Student: The target is ATP-dependent Clp protease adapter protein ClpS 1 from Rhodopseudomonas palustris.

Target sequence: MSNIDLKPKTKAKAKIKVERPKLHKVILVNDDYTPREFVVSVLKGEFRMTEDQATKVMLTAHQRGVCVVGVFTKDVAETKATRATDAGRAKGYPLLFTTEPEE

Starting nanobody: EVQLVESGGGLVQPGGSLTLSCAASGFAFRPFALAWYRQAPGKKRELVAGIRKDGKTKYMDSVKGRFTISRDNAKNSVYLQMNSLRAEDTAVYYCARFPPHVPFSEDRVTSWGQGTLVTVSS

In silico complex, binder last:
């Protein structure tokens, strides 16, 4: 048995365009029913924000209708948005985090 | 990819009617407000009509009574029924997405469609 060093040998640079994974925004959508303190707690817990960061995001979403919470790879963005939305649903709140491509 | 795709534009005689459609994809449609803007040659783009999540509407004065905006959340679509068309309605019509709870002003638009041309000509 041997240790195998698996290295990609070749990238035909002149023949192939390499596509980078497209990043996706996670967006907090404002609603009039989810308590502000709960929104802040979700932002701190799921998105690792400080209290100051989470408060600013919550207030921006209140003022502007939406706020970008973070940018991630597609699968990570969808997972985080789903978890955050489900946290609200578990409490009966209409809290919504959605995703869209960063473009 | 966030997309707003307009269709239904064309050539129509004065007094005629057209229905524009805007198909949305790549985002959660229901919470957003949608609007139609138009831009005539050499003019600034202007709001025509807007519709909120709850179906409340806003119209520019010159189209009130002639145009009707509607939305179908099941089809992720917005429509503009245009009746009693006039030469001054000639423009490229754009679908625009707005965040919930903000005024319909151009600086608040979060996404634009590519536009569909409406020509009203005798």
């Amino acid at each position: 048995m041997s240790n195998i060093d698996l290295k990609p040998k070749t990238k035909a640079k002149a023949k192939i365009k390499v596509e980078r994974p497209k990043l996706h925004k996670v967006i907090l959508v404002n609603d009039d029913y989810t308590p502000r303190e709960f929104v802040v707690s979700v932002l701190k817990g799921e998105f690792r924000m400080t209290e100051d960061q989470a408060t600013k995001v919550m207030l921006t979403a209140h003022q502007r209708g939406v706020c970008v919470v973070g940018v991630f790879t597609k699968d990570v963005a969808e997972t985080k948005a789903t978890r955050a939305t489900d946290a609200g649903r578990a409490k009966g709140y209409p809290l919504l985090f959605t995703t869209e491509p960063e473009e | 990819e966030v997309q707003l795709v307009e269709s239904g534009g064309g050539l129509v005689q004065p007094g005629g009617s057209l229905t524009l459609s805007c198909a949305a994809s790549g985002f959660a449609f229901r919470p957003f407000a949608l609007a139609w803007y138009r831009q005539a040659p050499g003019k600034k783009r202007e709001l025509v009509a807007g519709i909120r999540k709850d179906g409340k509407t806003k119209y520019m004065d010159s189209v009130k009574g002639r145009f009707t905006i509607s939305r179908d959340n099941a089809k992720n679509s917005v429509y503009l029924q245009m009746n009693s068309l006039r030469a001054e309605d000639t423009a490229v019509y754009y679908c625009a997405r707005f965040p919930p709870h903000v005024p319909f002003s151009e600086d608040r638009v979060t996404s634009w469609g590519q536009g569909t041309l409406v020509t009203v000509s005798s």

Tutor: Every structure and ranking here is a prediction, with no experiment behind it.

Student: Numbering sequentially along each chain, how does the binder fare with Gly26→Glu in CDR1 and Val102→Leu in CDR3?

Tutor: This mutant ranks lower than the starting design, which remains our template. There, the binder's Gly26 grazes target Thr99, Glu100 and Pro101, and its Val102 rests against target Arg64. The mutant cannot be placed reliably, and either change could be responsible.

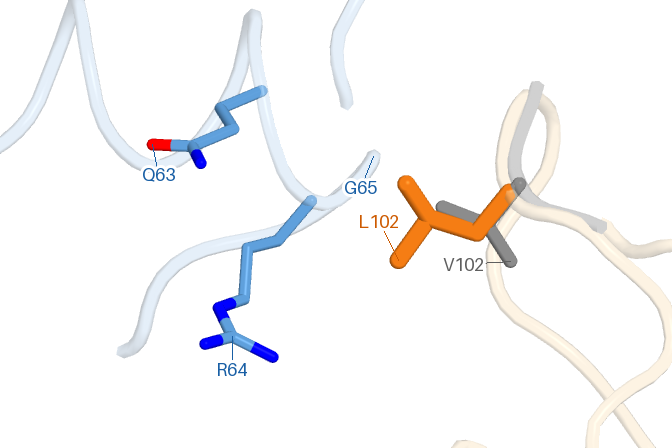
Val102→Leu overlaid on the template's pose, with the old side chain gray, the new one orange and target Gln63, Arg64 and Gly65 blue. These views use one predicted model apiece and draw its polar contacts as dashes; the text counts only contacts that most of the models share.

Student: What about Arg108→Trp in CDR3?

Tutor: It underperforms in silico. The binder's Arg108 lies near target Arg64, an unfavorable pairing of positive charges, yet tryptophan leaves the docking uncertain. Its bulk may cost more than removing the charge gains.

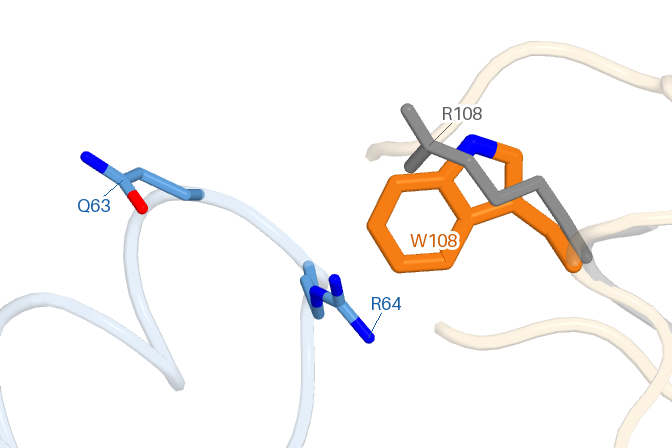
Arg108→Trp beside target Gln63 and Arg64.

Student: And Arg97→Ser with Pro100→Ala, both in CDR3?

Tutor: The pair ranks lower. In the template, Arg97 forms a salt bridge with target Glu100, while the binder's Pro100 sits against target Val29 and Gly65. No dependable complex emerges for the mutant. Serine lacks the charge and alanine the rigid ring, and either loss might matter.

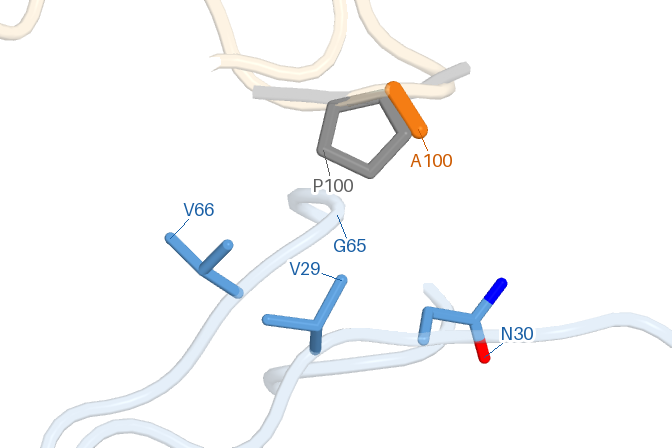
Pro100→Ala overlaid on the template's pose, near target Val29, Gly65 and Val66.

Student: How does Ala28→Leu in CDR1 do alongside Arg97→Lys?

Tutor: It ranks below the template. The binder's Ala28 only brushes target Thr98, and leucine might crowd that spot. Lysine keeps the charge of Arg97 but offers target Glu100 less reach and fewer hydrogen bonds. With two changes and no trustworthy placement, both explanations are guesses.

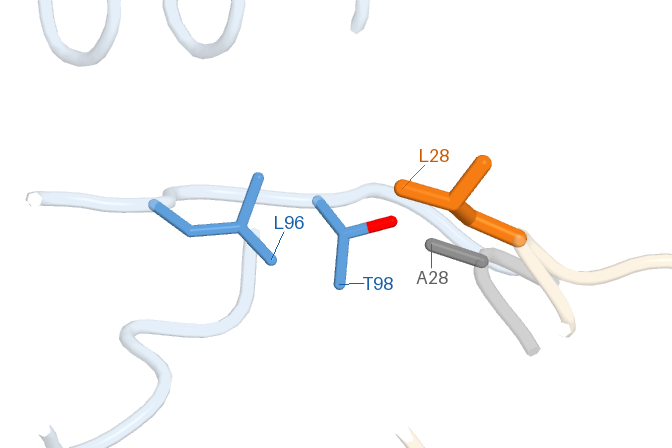
Ala28→Leu with target Leu96 and Thr98.

Student: What does Gly26→Lys do alone?

Tutor: It ranks about level, so the template keeps glycine. Lysine lies against target Pro101, which glycine only skims, but the added contact brings no clear benefit. This position evidently tolerates at least one long side chain.

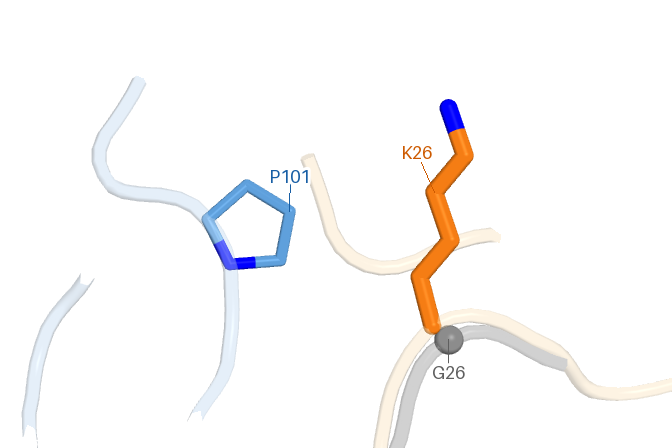
Gly26→Lys next to target Pro101.

Student: And Phe27→Val, one residue along CDR1?

Tutor: That mutant underperforms in silico. The binder's Phe27 has only a glancing contact with target Glu100, yet with valine the model finds no convincing arrangement. So light a contact hardly explains the result; perhaps the ring also supports the loop's shape.

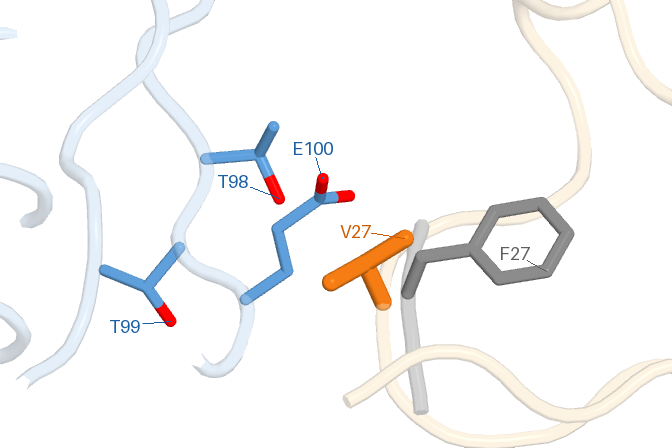
Phe27→Val overlaid on the template's pose, by target Thr98, Thr99 and Glu100.

Student: How about Phe32→Tyr, also in CDR1?

Tutor: It ranks higher and becomes the template. Both rings lean on target Val66, a hydrophobic strand residue well suited to an aromatic face. Tyrosine preserves that packing and adds a hydroxyl, which may suit a partly exposed site, although no new contact accounts for the gain.

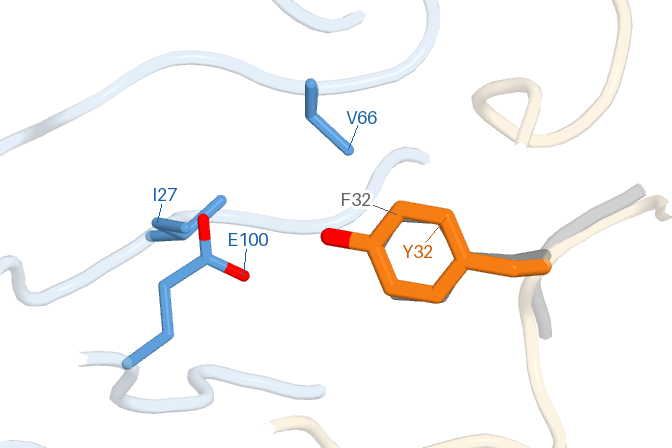
Phe32→Tyr among target Ile27, Val66 and Glu100.

Student: What happens with Tyr32→Ile?

Tutor: The mutant ranks far lower, and tyrosine stays. Where the ring covers target Val66, isoleucine yields no reliable complex. Hydrophobicity alone seems insufficient: a shorter, branched side chain probably cannot match the reach and flat surface of a ring.

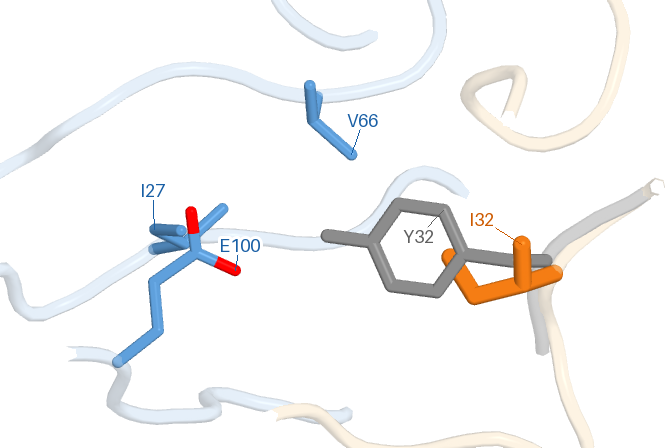
Tyr32→Ile overlaid on the template's pose, with target Ile27, Val66 and Glu100.

Student: Suppose Pro31→Val in CDR1 comes with Arg108→Thr?

Tutor: That outperforms the template in silico by a wide margin, and both changes carry forward. The template's Pro31 contacts target Leu96, whereas valine meets target Val29, another nonpolar partner. The binder's Arg108 grazes target Gln63; threonine has no lasting contact but removes a positive charge from the vicinity of target Arg64.

CDR3 also resettles. Its Pro99 loses its packing against target Gly65 and Val66, its Pro100 picks up Val66, and its His101 gains a hydrogen bond to the backbone of target His62 and a backbone-to-backbone bond with target Arg64. These bonds may underlie the gain, but neither change can be credited alone.

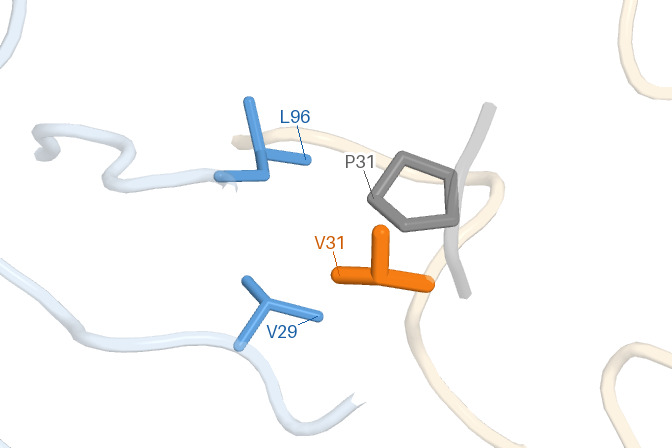
Pro31→Val with target Val29 and Leu96.

Student: Where does Gly26→Asp plus Phe27→Tyr land?

Tutor: Far lower in the ranking. The template's Phe27 now presses against target Glu100, with binder Gly26 at the edge of target Glu100 and Pro101. The mutant's placement is unresolved. Aspartate might repel the glutamate, or the added hydroxyl might not fit.

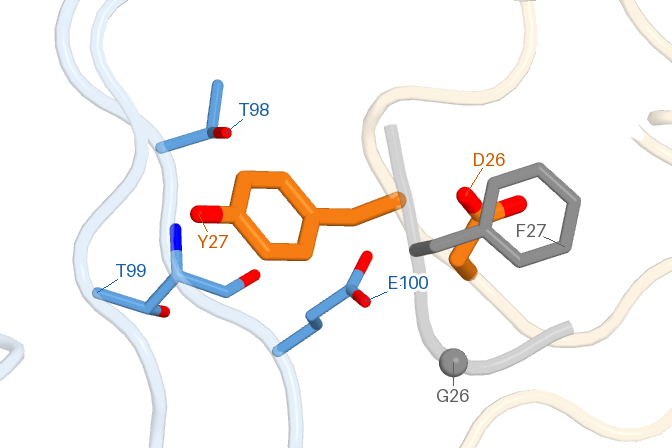
Gly26→Asp and Phe27→Tyr overlaid on the template's pose, near target Thr98, Thr99 and Glu100.

Student: What of His101→Lys in CDR3?

Tutor: It ranks higher, so lysine joins the template. Like histidine, it hydrogen-bonds to the backbone of target His62, pairs its own backbone with that of target Arg64, and lies along Arg64 and Gly65. It gives up histidine's contact with target Asn30 and its bond to the Gly65 backbone. A flexible amine may serve the remaining bonds better, though the contacts alone do not show why it wins.

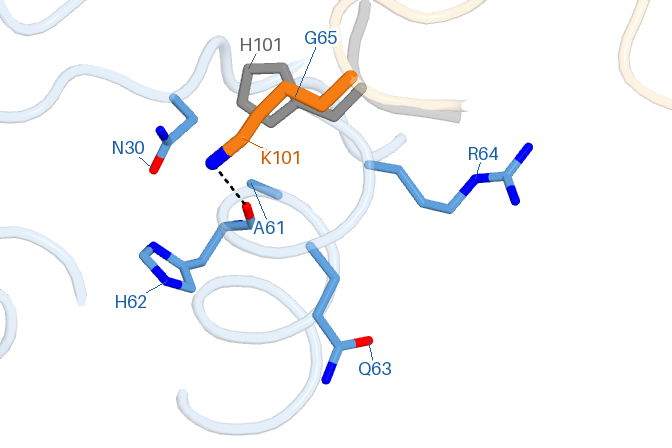
His101→Lys with target Asn30 and the stretch from Ala61 to Gly65.

Student: And Tyr32→Pro together with Arg97→Ser?

Tutor: This mutant underperforms heavily in silico. It removes both the ring that meets target Val66 and the charge that pairs with target Glu100, and no credible docking remains. Proline could also distort CDR1, but these effects cannot be separated.

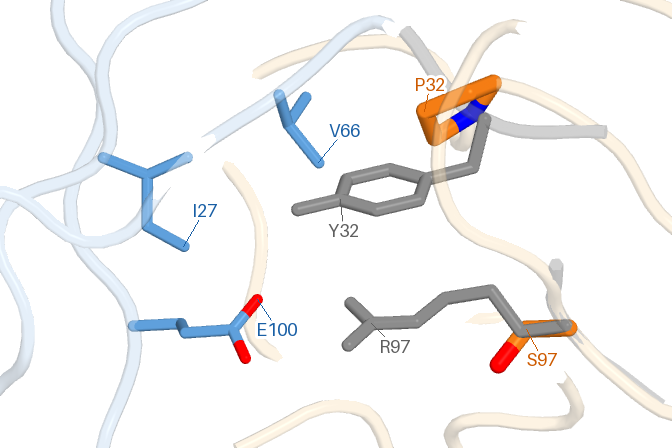
Tyr32→Pro and Arg97→Ser overlaid on the template's pose, with target Ile27, Val66 and Glu100.

Student: How does the binder's Pro100→Trp compare?

Tutor: It ranks lower. Proline fits against target Gly65 and Val66, while tryptophan contacts target Asn30 and Gly65 and hydrogen-bonds to the latter's backbone. The binder's Pro99 regains target Val66, but its Tyr32 loses that contact. The large ring seems to buy a new bond at the expense of more useful packing.

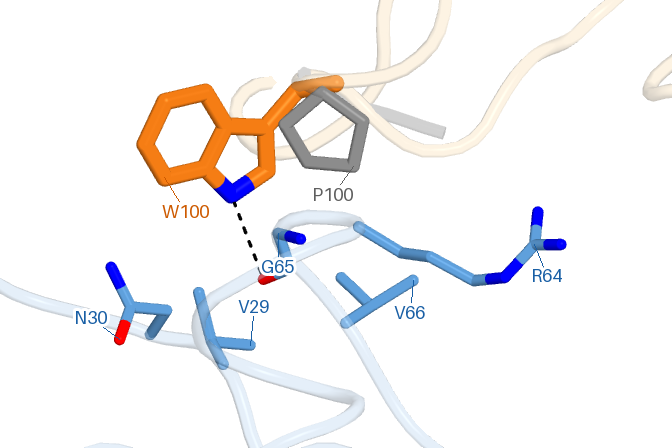
Pro100→Trp with target Val29, Asn30, Arg64, Gly65 and Val66.

Student: What about Tyr32→His with Arg97→Asn?

Tutor: It falls far below the template. Histidine offers target Val66 a smaller, more polar ring, and neutral asparagine cannot form the salt bridge to target Glu100. Either could hurt, but the predicted complex is too uncertain to show new contacts.

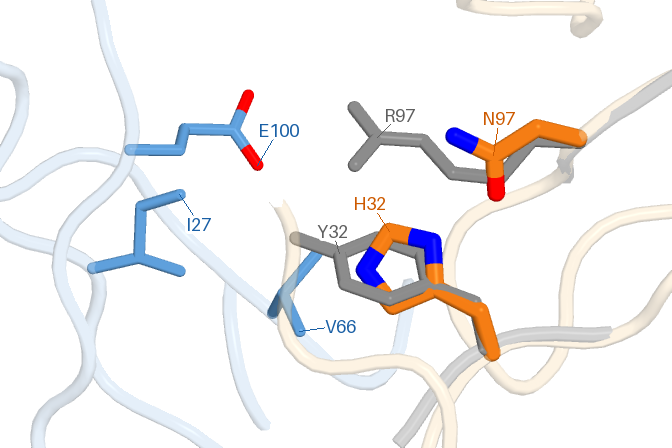
Tyr32→His and Arg97→Asn overlaid on the template's pose, beside target Ile27, Val66 and Glu100.

Student: And Phe98→Leu in CDR3?

Tutor: The ranking is essentially unchanged, and phenylalanine stays. Neither side chain makes a persistent contact with the target, which may be why one hydrophobic residue can stand in for the other.

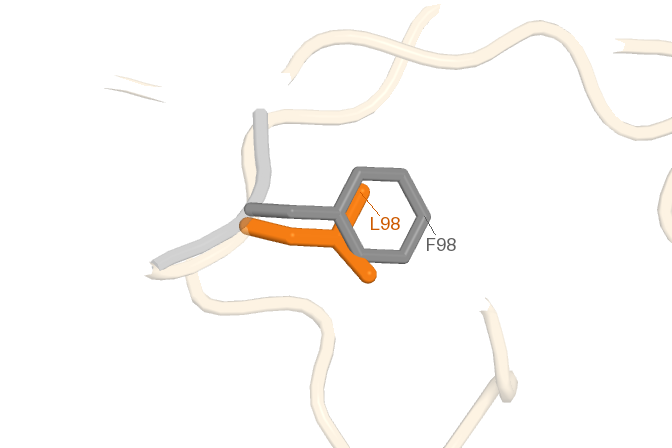
Phe98→Leu, with no target residue near enough to draw.

Student: What comes of Pro99→Ala and Thr108→Glu in the same loop?

Tutor: Together they outperform the template in silico, and both are kept. Alanine, like proline, only brushes target Arg64 and Val66. Glutamate forms a salt bridge with target Arg64, where threonine has no regular partner. Binder position 108 has thus gone from positive through neutral to negative near a positive target residue. Charge pairing is the likely explanation, though alanine may contribute by freeing the loop.

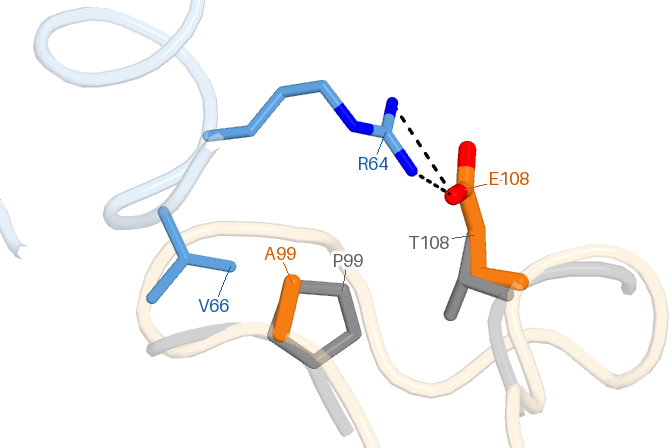
Pro99→Ala and Thr108→Glu with target Arg64 and Val66.

Student: How does Tyr32→Trp fare?

Tutor: It roughly ties, so the template retains tyrosine. Tryptophan keeps the contact with target Val66 and extends to target Ile27. There appears to be room for a larger aromatic ring, but no clear reward for it.

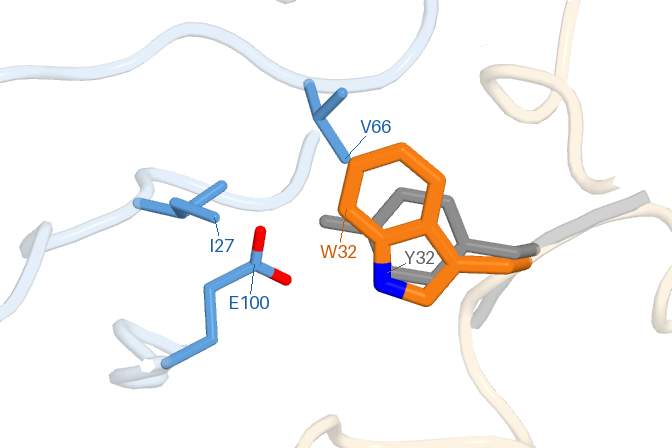
Tyr32→Trp near target Ile27, Val66 and Glu100.

Student: What about Ala28→Gly?

Tutor: That ranks lower. In this template, the methyl group of Ala28 nestles against target Thr98, and glycine holds no stable contact. Losing that small patch, or loosening CDR1, could explain the drop.

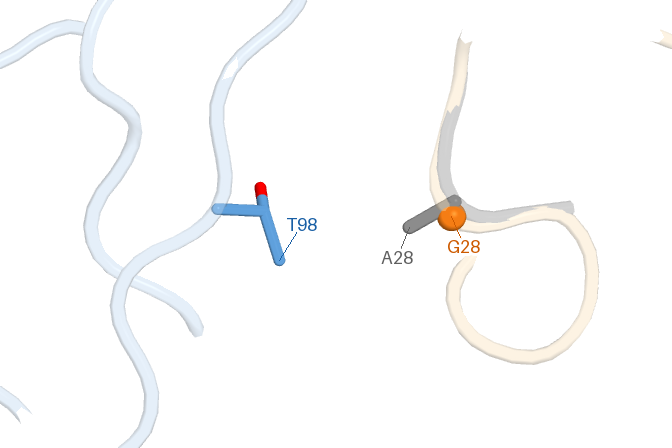
Ala28→Gly beside target Thr98.

Student: And Val102→Trp?

Tutor: It ranks far lower. Valine sits against target Arg64, whereas tryptophan, despite its size, keeps no consistent contact with the target. The ring probably cannot be accommodated where the compact side chain fits.

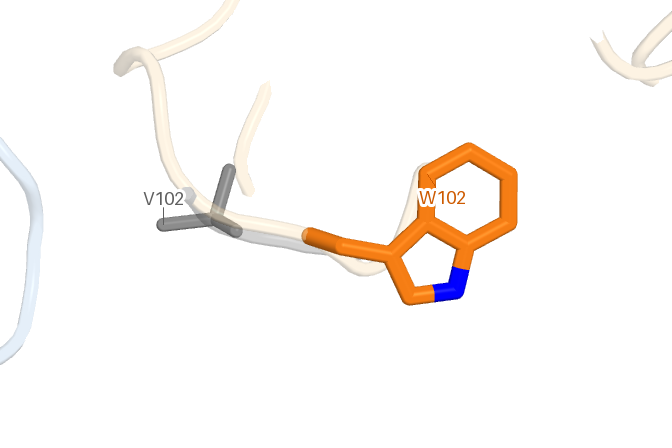
Val102→Trp with the template overlaid on the mutant's pose and no target residue near enough to draw.

Student: Which design comes out best overall?

Tutor: The template carrying Pro31→Val, Phe32→Tyr, Pro99→Ala, His101→Lys and Arg108→Glu. It ranks far higher than the start, and its interface is predicted with confidence.

Its sequence: EVQLVESGGGLVQPGGSLTLSCAASGFAFRVYALAWYRQAPGKKRELVAGIRKDGKTKYMDSVKGRFTISRDNAKNSVYLQMNSLRAEDTAVYYCARFAPKVPFSEDEVTSWGQGTLVTVSS

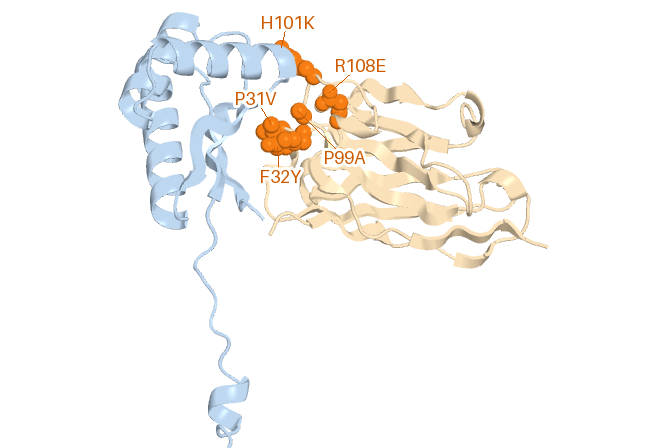
The whole final complex, with the target pale blue, the binder pale orange and side chains that differ from the start as orange spheres.

Student: So what does this target want from a binder?

Tutor: The predictions favor complementary charges at two sites: binder Arg97 facing target Glu100, and binder Glu108 facing target Arg64. Every mutant replacing Arg97 ranks lower, although each carries a second change.

Along the target's stretch from His62 to Val66, they favor compact Pro100 and Val102 in CDR3, flanking a Lys101 that hydrogen-bonds to the target's backbone. In CDR1 they favor a large aromatic, tyrosine or tryptophan, at position 32 over target Val66. Small nonpolar side chains fill in nearby, with binder Val31 on target Val29 and binder Ala28 on target Thr98, while the binder's Phe27 and framework Val2 rest against target Glu100.

The rankings argue against tryptophan at binder positions 100, 102 and 108, against trading the rings at 27 and 32 for branched side chains, and against glycine at 28. Extra contact alone, as with Lys26 or Trp32 in the binder, brings no clear gain in predicted binding.